Helical minibinder variants against RimM

The target is ribosome maturation factor RimM from Bacteroidales, possibly a single domain of it. The site is a largely hydrophobic patch of strands, bordered by the start of the chain and by charged side chains.

Target sequence: MITLDRLTPIGRLGKPHGINGEINAYLDVDIDIDSLKRIILMIDGIYVPFFIASMRQKRSDTFIMALDDINNEREAAELTNHPLYVLTSDNVIAEDDIDEDDRGLYASDLIGFTVIDDATRQTVGEITDINDSTENVLFVVATPSSATVYLPVADEFITEIDTDRRILRMNLPEGILDL

Starting binder, 94 residues: PSEEEIEENKRIELKKTLERVAKAIIQVAEDIISGKIDTDQMVQDEFDVIEAMVIHMFKKIKLENIKEVLAIVKIFKKLVFKLLKKQQKLNANQ

Structure prediction before any mutation:
Amino acid sequence: MITLDRLTPIGRLGKPHGINGEINAYLDVDIDIDSLKRIILMIDGIYVPFFIASMRQKRSDTFIMALDDINNEREAAELTNHPLYVLTSDNVIAEDDIDEDDRGLYASDLIGFTVIDDATRQTVGEITDINDSTENVLFVVATPSSATVYLPVADEFITEIDTDRRILRMNLPEGILDL
Amino acid sequence: PSEEEIEENKRIELKKTLERVAKAIIQVAEDIISGKIDTDQMVQDEFDVIEAMVIHMFKKIKLENIKEVLAIVKIFKKLVFKLLKKQQKLNANQ
Repeated sequence: MITLDRLTPIGRLGKPHGINGEINAYLDVDIDIDSLKRIILMIDGIYVPFFIASMRQKRSDTFIMALDDINNEREAAELTNHPLYVLTSDNVIAEDDIDEDDRGLYASDLIGFTVIDDATRQTVGEITDINDSTENVLFVVATPSSATVYLPVADEFITEIDTDRRILRMNLPEGILDL
Repeated sequence: PSEEEIEENKRIELKKTLERVAKAIIQVAEDIISGKIDTDQMVQDEFDVIEAMVIHMFKKIKLENIKEVLAIVKIFKKLVFKLLKKQQKLNANQ
């Protein structure tokens, strides 16, 4: 039987992501993702392992997990708000020697970027946060008029990322800014 | 749901869980051979995980024969510990 003294808390599960059983995970420690093969949840008085089928990062502390045998939104919803544990002996806590230039770009790395609508070439605003309270991850964008606009975090809408000038160009559907 | 649908779902969940248990046991053996697992405590931790999977499955589908499945898992644990001891001997003789 798995006991608490063998476990390290690493974060918490969130809401389902999509309809195929993926779930949001919020990590509060730095994890070596390539070494992470399983998580542990407290369910009905016992610590239960769940094996990771895939995992991808959307922010520095936020991930989307697919777990073996969790195949739909209803099953994922049953896991919402569970504290995440790992076996301490799995040694998945990452050290700070990872080269950040090799990690690529997370959605949260774009906080502070200016969004430009590629079709109009006009400034939409500045990204201030990432919103994941819906099924889709959204940029939270503050406009020059102090209004807030929500834009989809999806590769199909992104035409250019200029990290030197801190500019994000997006090809947005007509009318999305009027909603 | 029908009684037939309930029994079919139980068979599906049992099969899935037994497949994961078998995969986990094979992975422990592979990790011993590769040197990723090299202590008694590491093997014990892996089998604690495997046993937790079995216990959860039996609670979820409310089966009565958990003791027989856990006895099989314990047999495999003994075999895996024998593999560990053999591998430790080989490494010490190098």

All structures and outcomes here reflect a prediction model's view of the interface, not laboratory measurements. Each mutant is made from the baseline, the best design so far, and compared with it. Mutations are always in the binder, which initially touches the target mainly through its second helix.

The first mutant, p.Asp48Gln, replaces a helix 2 aspartate that forms a salt bridge with target Arg6. Scoring it suggests poorer predicted binding. The model cannot place this binder reliably, so lost charge pairing is only a possible cause.

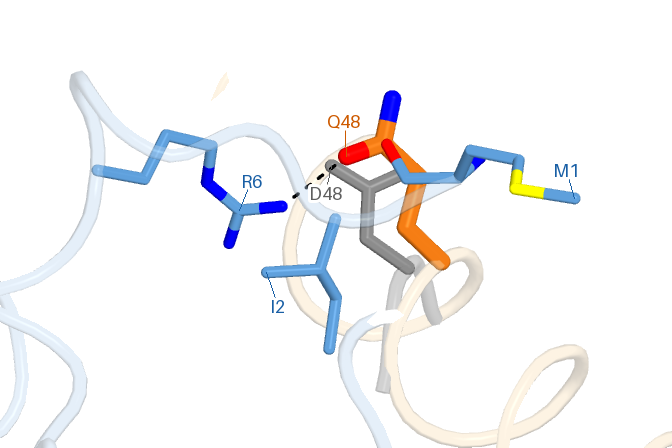
Close-up of p.Asp48Gln, with the old side chain gray, the new one orange, and target Met1, Ile2 and Arg6 blue. The close-ups each come from a single predicted structure, whose polar contacts are dashed; some don't hold up in repeat predictions, and the text doesn't count them.

The mutation p.Asp48Asn swaps the same partner of target Arg6 for a shorter amide. The computed verdict is greatly improved binding, and this becomes the baseline. Asn48 hydrogen-bonds to the backbone of target Met1 and rests against target Met1 and Ile2. Binder Gln41 now meets target Arg6, while binder Ala52 leaves target Pro49. Glutamine also removes the charge, so the benefit probably depends on an amide of just this length.

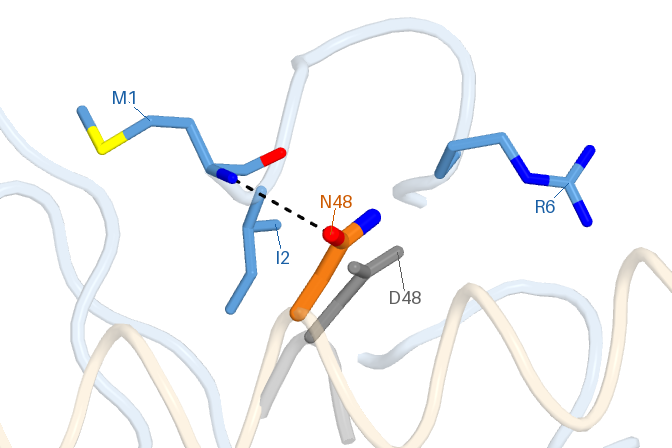
p.Asp48Asn beside target Met1, Ile2 and Arg6.

In p.Glu46Tyr, an aromatic ring replaces a helix 2 glutamate that pairs with target Arg38 and lies near the like-charged target Asp90. So mutated, the binder is predicted to bind far less strongly. No dependable bound arrangement emerges, but the salt bridge may matter more than any relief from repulsion.

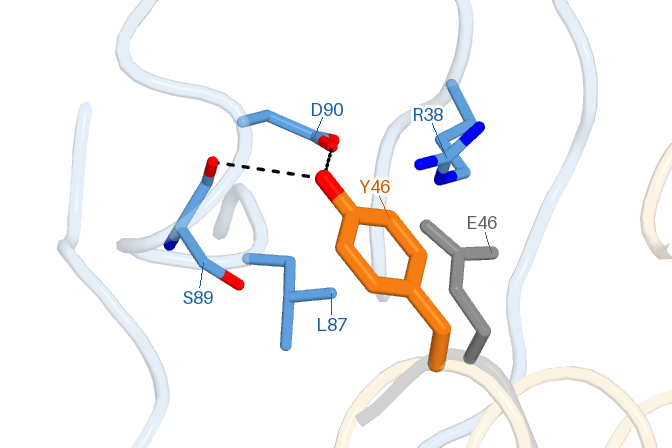
p.Glu46Tyr with target Arg38, Leu87, Ser89 and Asp90.

The mutation p.Met53Tyr alters a helix 2 residue lying against target Pro49 and Phe51. Given this change, the model expects improved binding, and it is carried forward. Tyr53 keeps the same partners, and its flat ring plausibly fits their rings better than a flexible methionine does. Binder Arg20 also gains contact with target Phe51 and a salt bridge to target Asp68, and binder Lys60 hydrogen-bonds to the backbone of target Asp69.

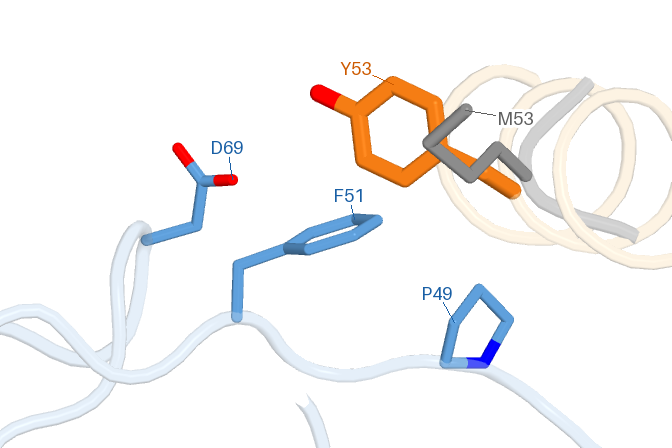
p.Met53Tyr with target Pro49, Phe51 and Asp69.

In helix 1, p.Val28Ile enlarges a residue with no lasting target contact. Scoring suggests essentially unchanged binding in the model, and the baseline keeps valine. Isoleucine also stays clear of the target, which likely explains the indifference.

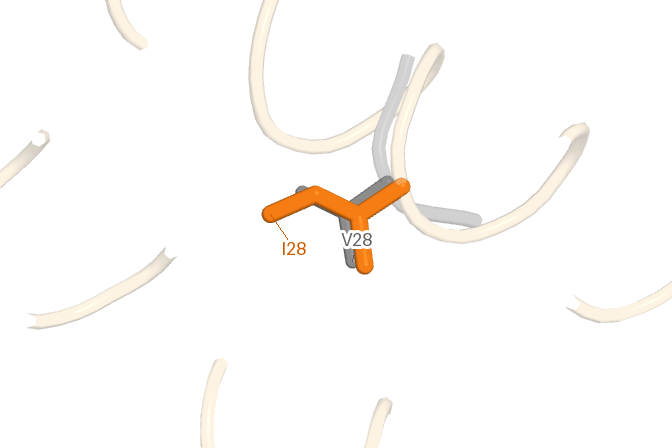
p.Val28Ile, with no target residue near enough to draw.

The next mutant combines p.Glu46Lys and p.Val49Ile in helix 2. Binder Glu46 pairs with target Arg38, and binder Val49 sits against target Ile2, Pro49 and Leu87. The predicted verdict is sharply reduced binding. The model settles on no trustworthy complex. Lysine facing arginine could be repulsive, but its effect cannot be separated from that of the bulkier isoleucine.

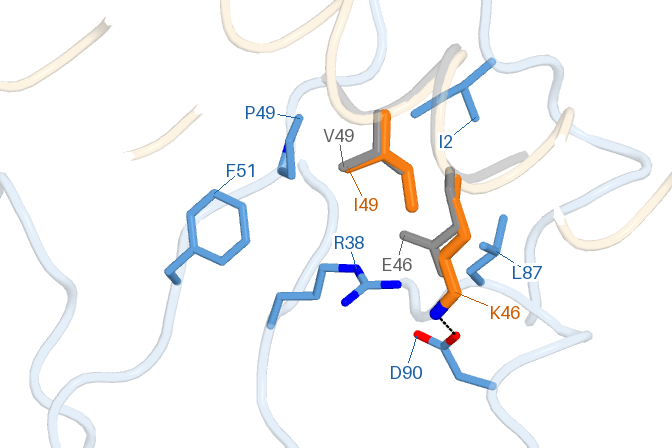
p.Glu46Lys and p.Val49Ile with target Ile2, Arg38, Pro49, Phe51, Leu87 and Asp90.

The mutation p.Asp45Ser shortens a helix 2 residue that makes a salt bridge to target Arg6 and a hydrogen bond to target Ser89. With this change, the binder is expected to bind less strongly. Serine only grazes target Leu87 and Ser89, and binder Gln41, Asn48 and Val49 lose some packing. The aspartate seems to anchor this stretch of helix.

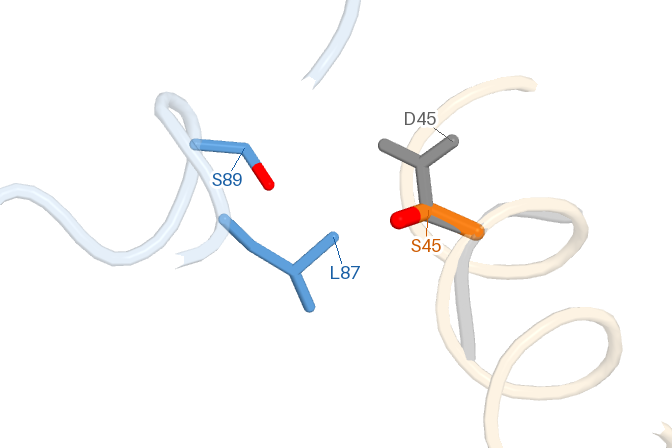
p.Asp45Ser near target Leu87 and Ser89, with the old binder laid onto the new pose.

Another mutant pairs p.Glu13Arg in helix 1 with p.Ile61His in helix 2. Binder Glu13 lies near the similarly negative target Asp69, while binder Ile61 has no consistent partner. Given both mutations, the model expects improved binding, and both join the baseline. Arg13 forms a salt bridge with target Asp69, and His61 hydrogen-bonds to it. Binder Lys60 also gains a salt bridge there, and binder Val49 reaches target Arg38. Turning repulsion into attraction probably helps, though neither mutation can be credited alone.

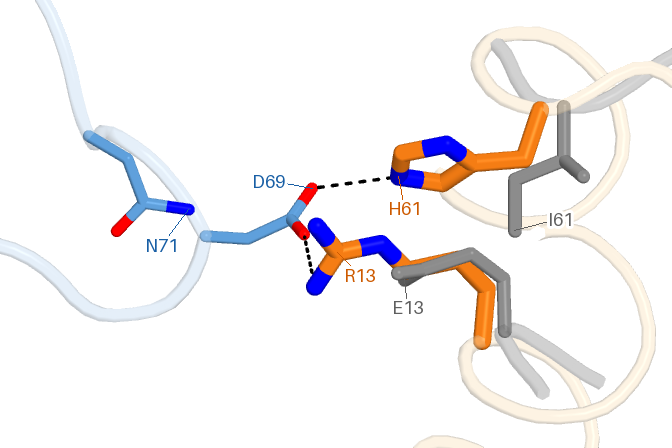
p.Glu13Arg and p.Ile61His with target Asp69 and Asn71.

With p.Asp45Asn, the binder's partner for target Arg6 and Ser89 keeps its size and becomes neutral. Scoring points to poorer predicted binding. The hydrogen bond to Ser89 survives but the salt bridge goes, and a new hydrogen bond from binder Gln41 to target Arg6 apparently cannot compensate. The exchange that suits binder position 48 thus fails here, probably because the charge itself is useful.

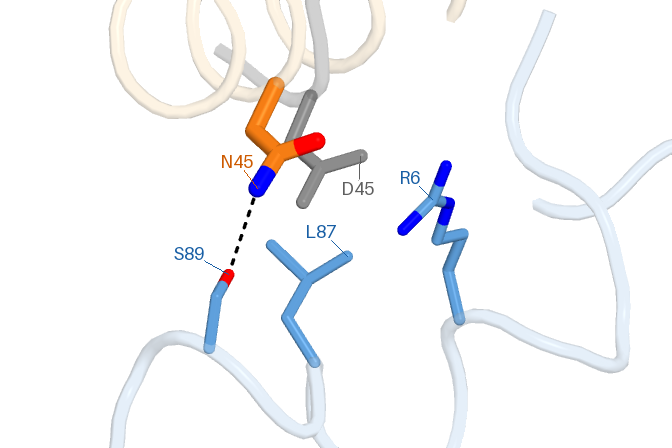
p.Asp45Asn with target Arg6, Leu87 and Ser89.

The mutations p.Arg20Phe and p.Glu46Asp come together. Binder Arg20, in helix 1, touches target Phe51 and pairs with target Asp68, while binder Glu46 pairs with target Arg38. The modelled verdict is reduced binding. Phe20 still touches target Phe51 but cannot form a salt bridge, whereas Asp46 retains one. Binder Lys60 loses its salt bridge to target Asp69 and binder His61 its hydrogen bond, although binder Lys16 now pairs there. Either mutation could be responsible.

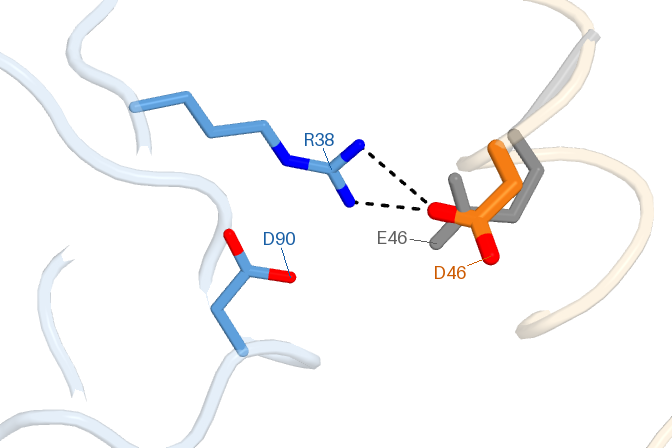
The p.Glu46Asp part of this mutant, with target Arg38 and Asp90.

In p.Ala52Asp, an acid replaces a small helix 2 residue resting on target Ile2. Changed in this way, the binder is predicted to bind much less strongly. Asp52 touches target Met1 and hydrogen-bonds to the backbone of target Ile2, but binder Asp45 loses target Ser89 and binder Lys60 loses target Glu75. Fitting a larger, charged group into a hydrophobic spot may shift the helix and cost more than the new bond returns.

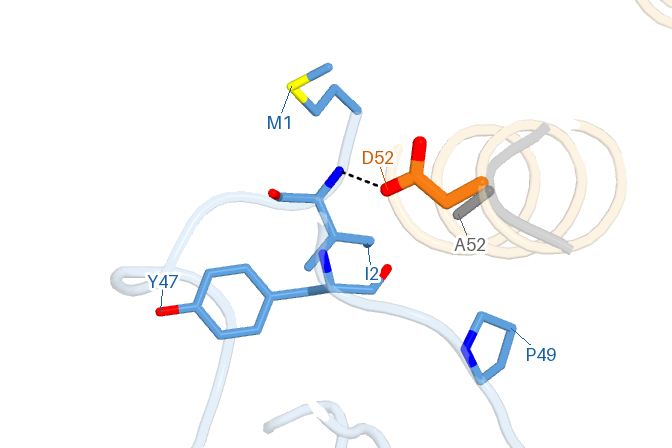
p.Ala52Asp with target Met1, Ile2, Tyr47 and Pro49.

The mutation p.Tyr53Met puts methionine back where tyrosine lies on target Pro49 and Phe51. Given this reversal, the model expects diminished binding. Methionine only brushes target Pro49, binder Arg20 leaves target Phe51, and binder Lys60 and His61 lose bonds to target Asp69. The ring therefore appears to support nearby contacts as well as its own.

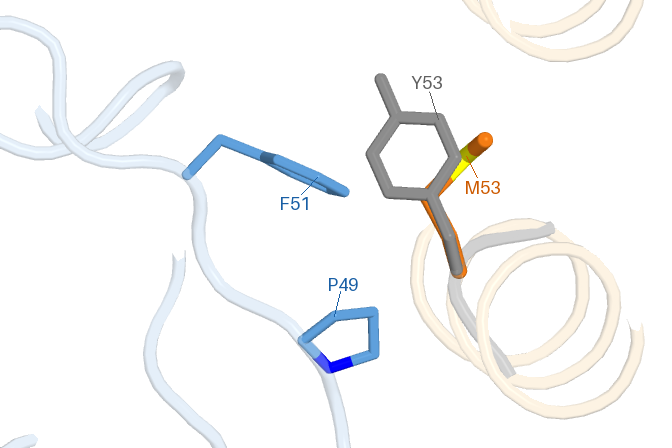
p.Tyr53Met with target Pro49 and Phe51.

With p.Asp45Pro, proline replaces the aspartate bonded to target Arg6 and Ser89. Scoring suggests poorer computed binding. Proline makes only glancing contact with Ser89, and binder Asn48 loses its hydrogen bond to target Met1 and its packing on target Ile2. As with serine and asparagine, the missing charge is a likely cause, and proline may also strain the helix.

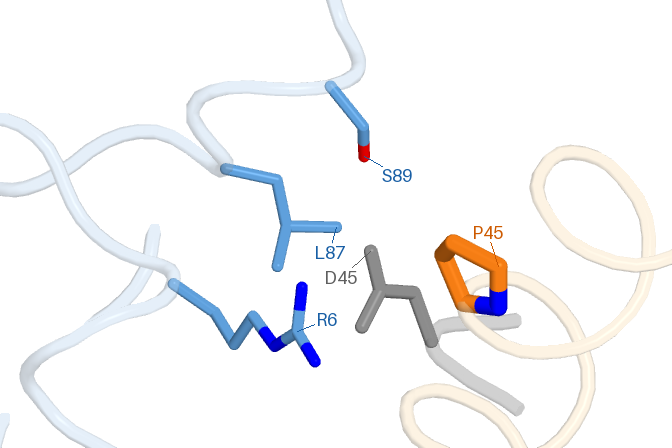
p.Asp45Pro with target Arg6, Leu87 and Ser89.

The next mutant carries p.Ala52Val and p.Lys60Tyr in helix 2. Binder Ala52 touches target Ile2, while binder Lys60 pairs with target Asp69 and Glu75 and bonds to the former's backbone. The predicted verdict is reduced binding. Val52 rests on target Pro49 instead, and Tyr60 hydrogen-bonds to target Glu78. Binder Arg13 moves its salt bridge to target Glu75, and binder Asp45 loses its bond to target Ser89. Added bulk, lost positive charge or both may be to blame.

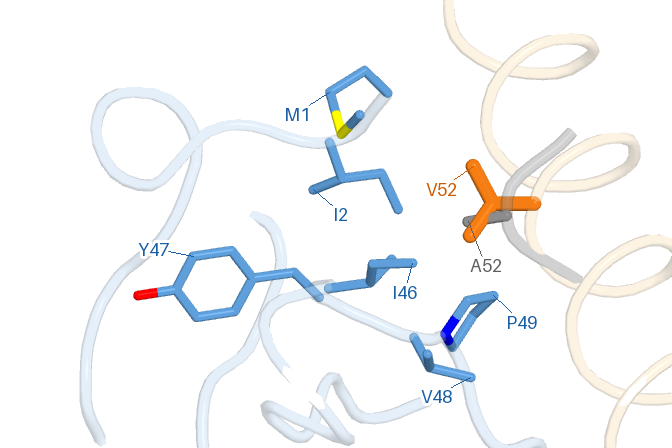
The p.Ala52Val part of this mutant, with target Met1, Ile2 and Ile46 through Pro49.

Together, p.Val49Ala and p.Ala52Leu redistribute bulk along helix 2, where Val49 contacts target Arg38 and Pro49, and Ala52 contacts target Ile2. If it carries both, the binder is expected to bind far less strongly. Ala49 scarcely reaches the target. Leu52 covers target Met1, Ile2 and Pro49, while binder Asn48 loses its packing on the first two. A hollow at one position and crowding at the other are plausible, but neither change is tested alone.

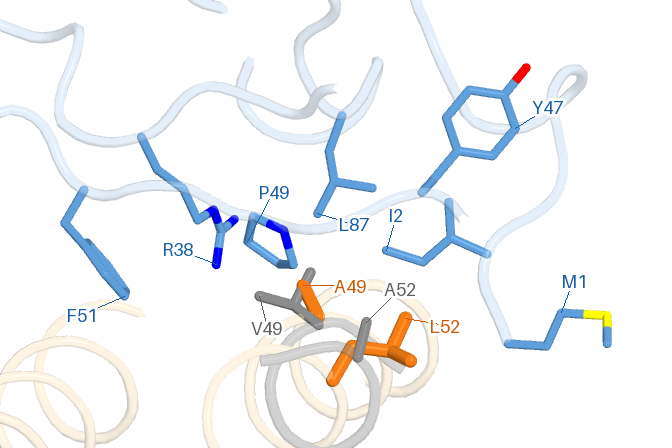
p.Val49Ala and p.Ala52Leu among target residues including Met1, Ile2, Arg38, Pro49 and Leu87.

On its own, p.Glu46Asp shortens the acid that pairs with target Arg38 near target Asp90. Given this mutation, the model expects diminished binding. The salt bridge persists, but binder Asn48, Tyr53 and Lys59 lose contacts with target Ile2, Pro49 and Asp44 respectively, despite some new packing by binder Val49 and Ala52. The helix may have to shift for the shorter acid to reach its partner.

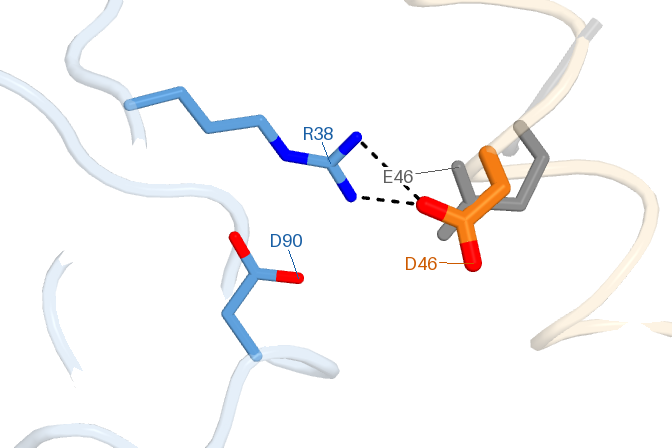
p.Glu46Asp with target Arg38 and Asp90.

The best design overall carries p.Glu13Arg, p.Asp48Asn, p.Met53Tyr and p.Ile61His. Its predicted binding is far better than that of the starting binder, and its interface is modelled with confidence.

Final sequence: PSEEEIEENKRIRLKKTLERVAKAIIQVAEDIISGKIDTDQMVQDEFNVIEAYVIHMFKKHKLENIKEVLAIVKIFKKLVFKLLKKQQKLNANQ

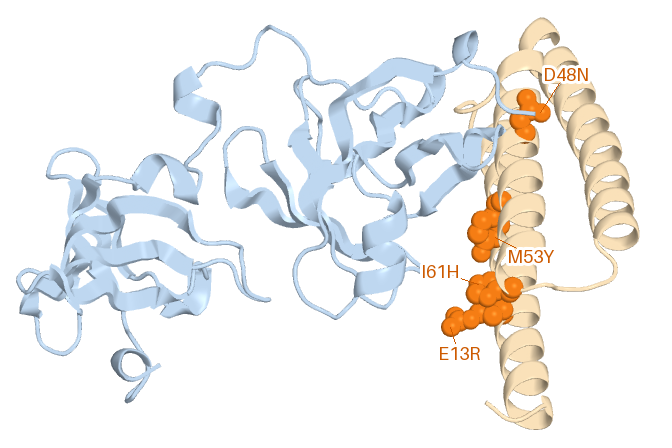
The whole final complex, with the target pale blue, the binder pale orange, and side chains that differ from the start as orange spheres.

Against this target, the predictions favor a helix with a closely fitted hydrophobic center: binder Val49 against target Arg38 and Pro49, a small Ala52 against target Ile2, and an aromatic Tyr53 over target Pro49 and Phe51. Beside these, they favor a short neutral amide at binder position 48 for the target's N-terminal backbone, aspartate at 45 for target Arg6 and Ser89, and the longer glutamate at 46 for target Arg38. The acidic target residues Asp68, Asp69 and Glu75 appear best met by positive or hydrogen-bonding side chains, here binder Arg13, Arg20, Lys60 and His61, though that evidence comes from paired mutations.

The predictions disfavor removing the acid at binder position 45 or 46, shortening it at 46, lengthening the amide at 48, placing an acid at 52 and giving up the ring at 53. Resizing Val49 or putting a larger hydrophobic residue at 52 also looks unfavorable, with less certainty because those changes never occur alone.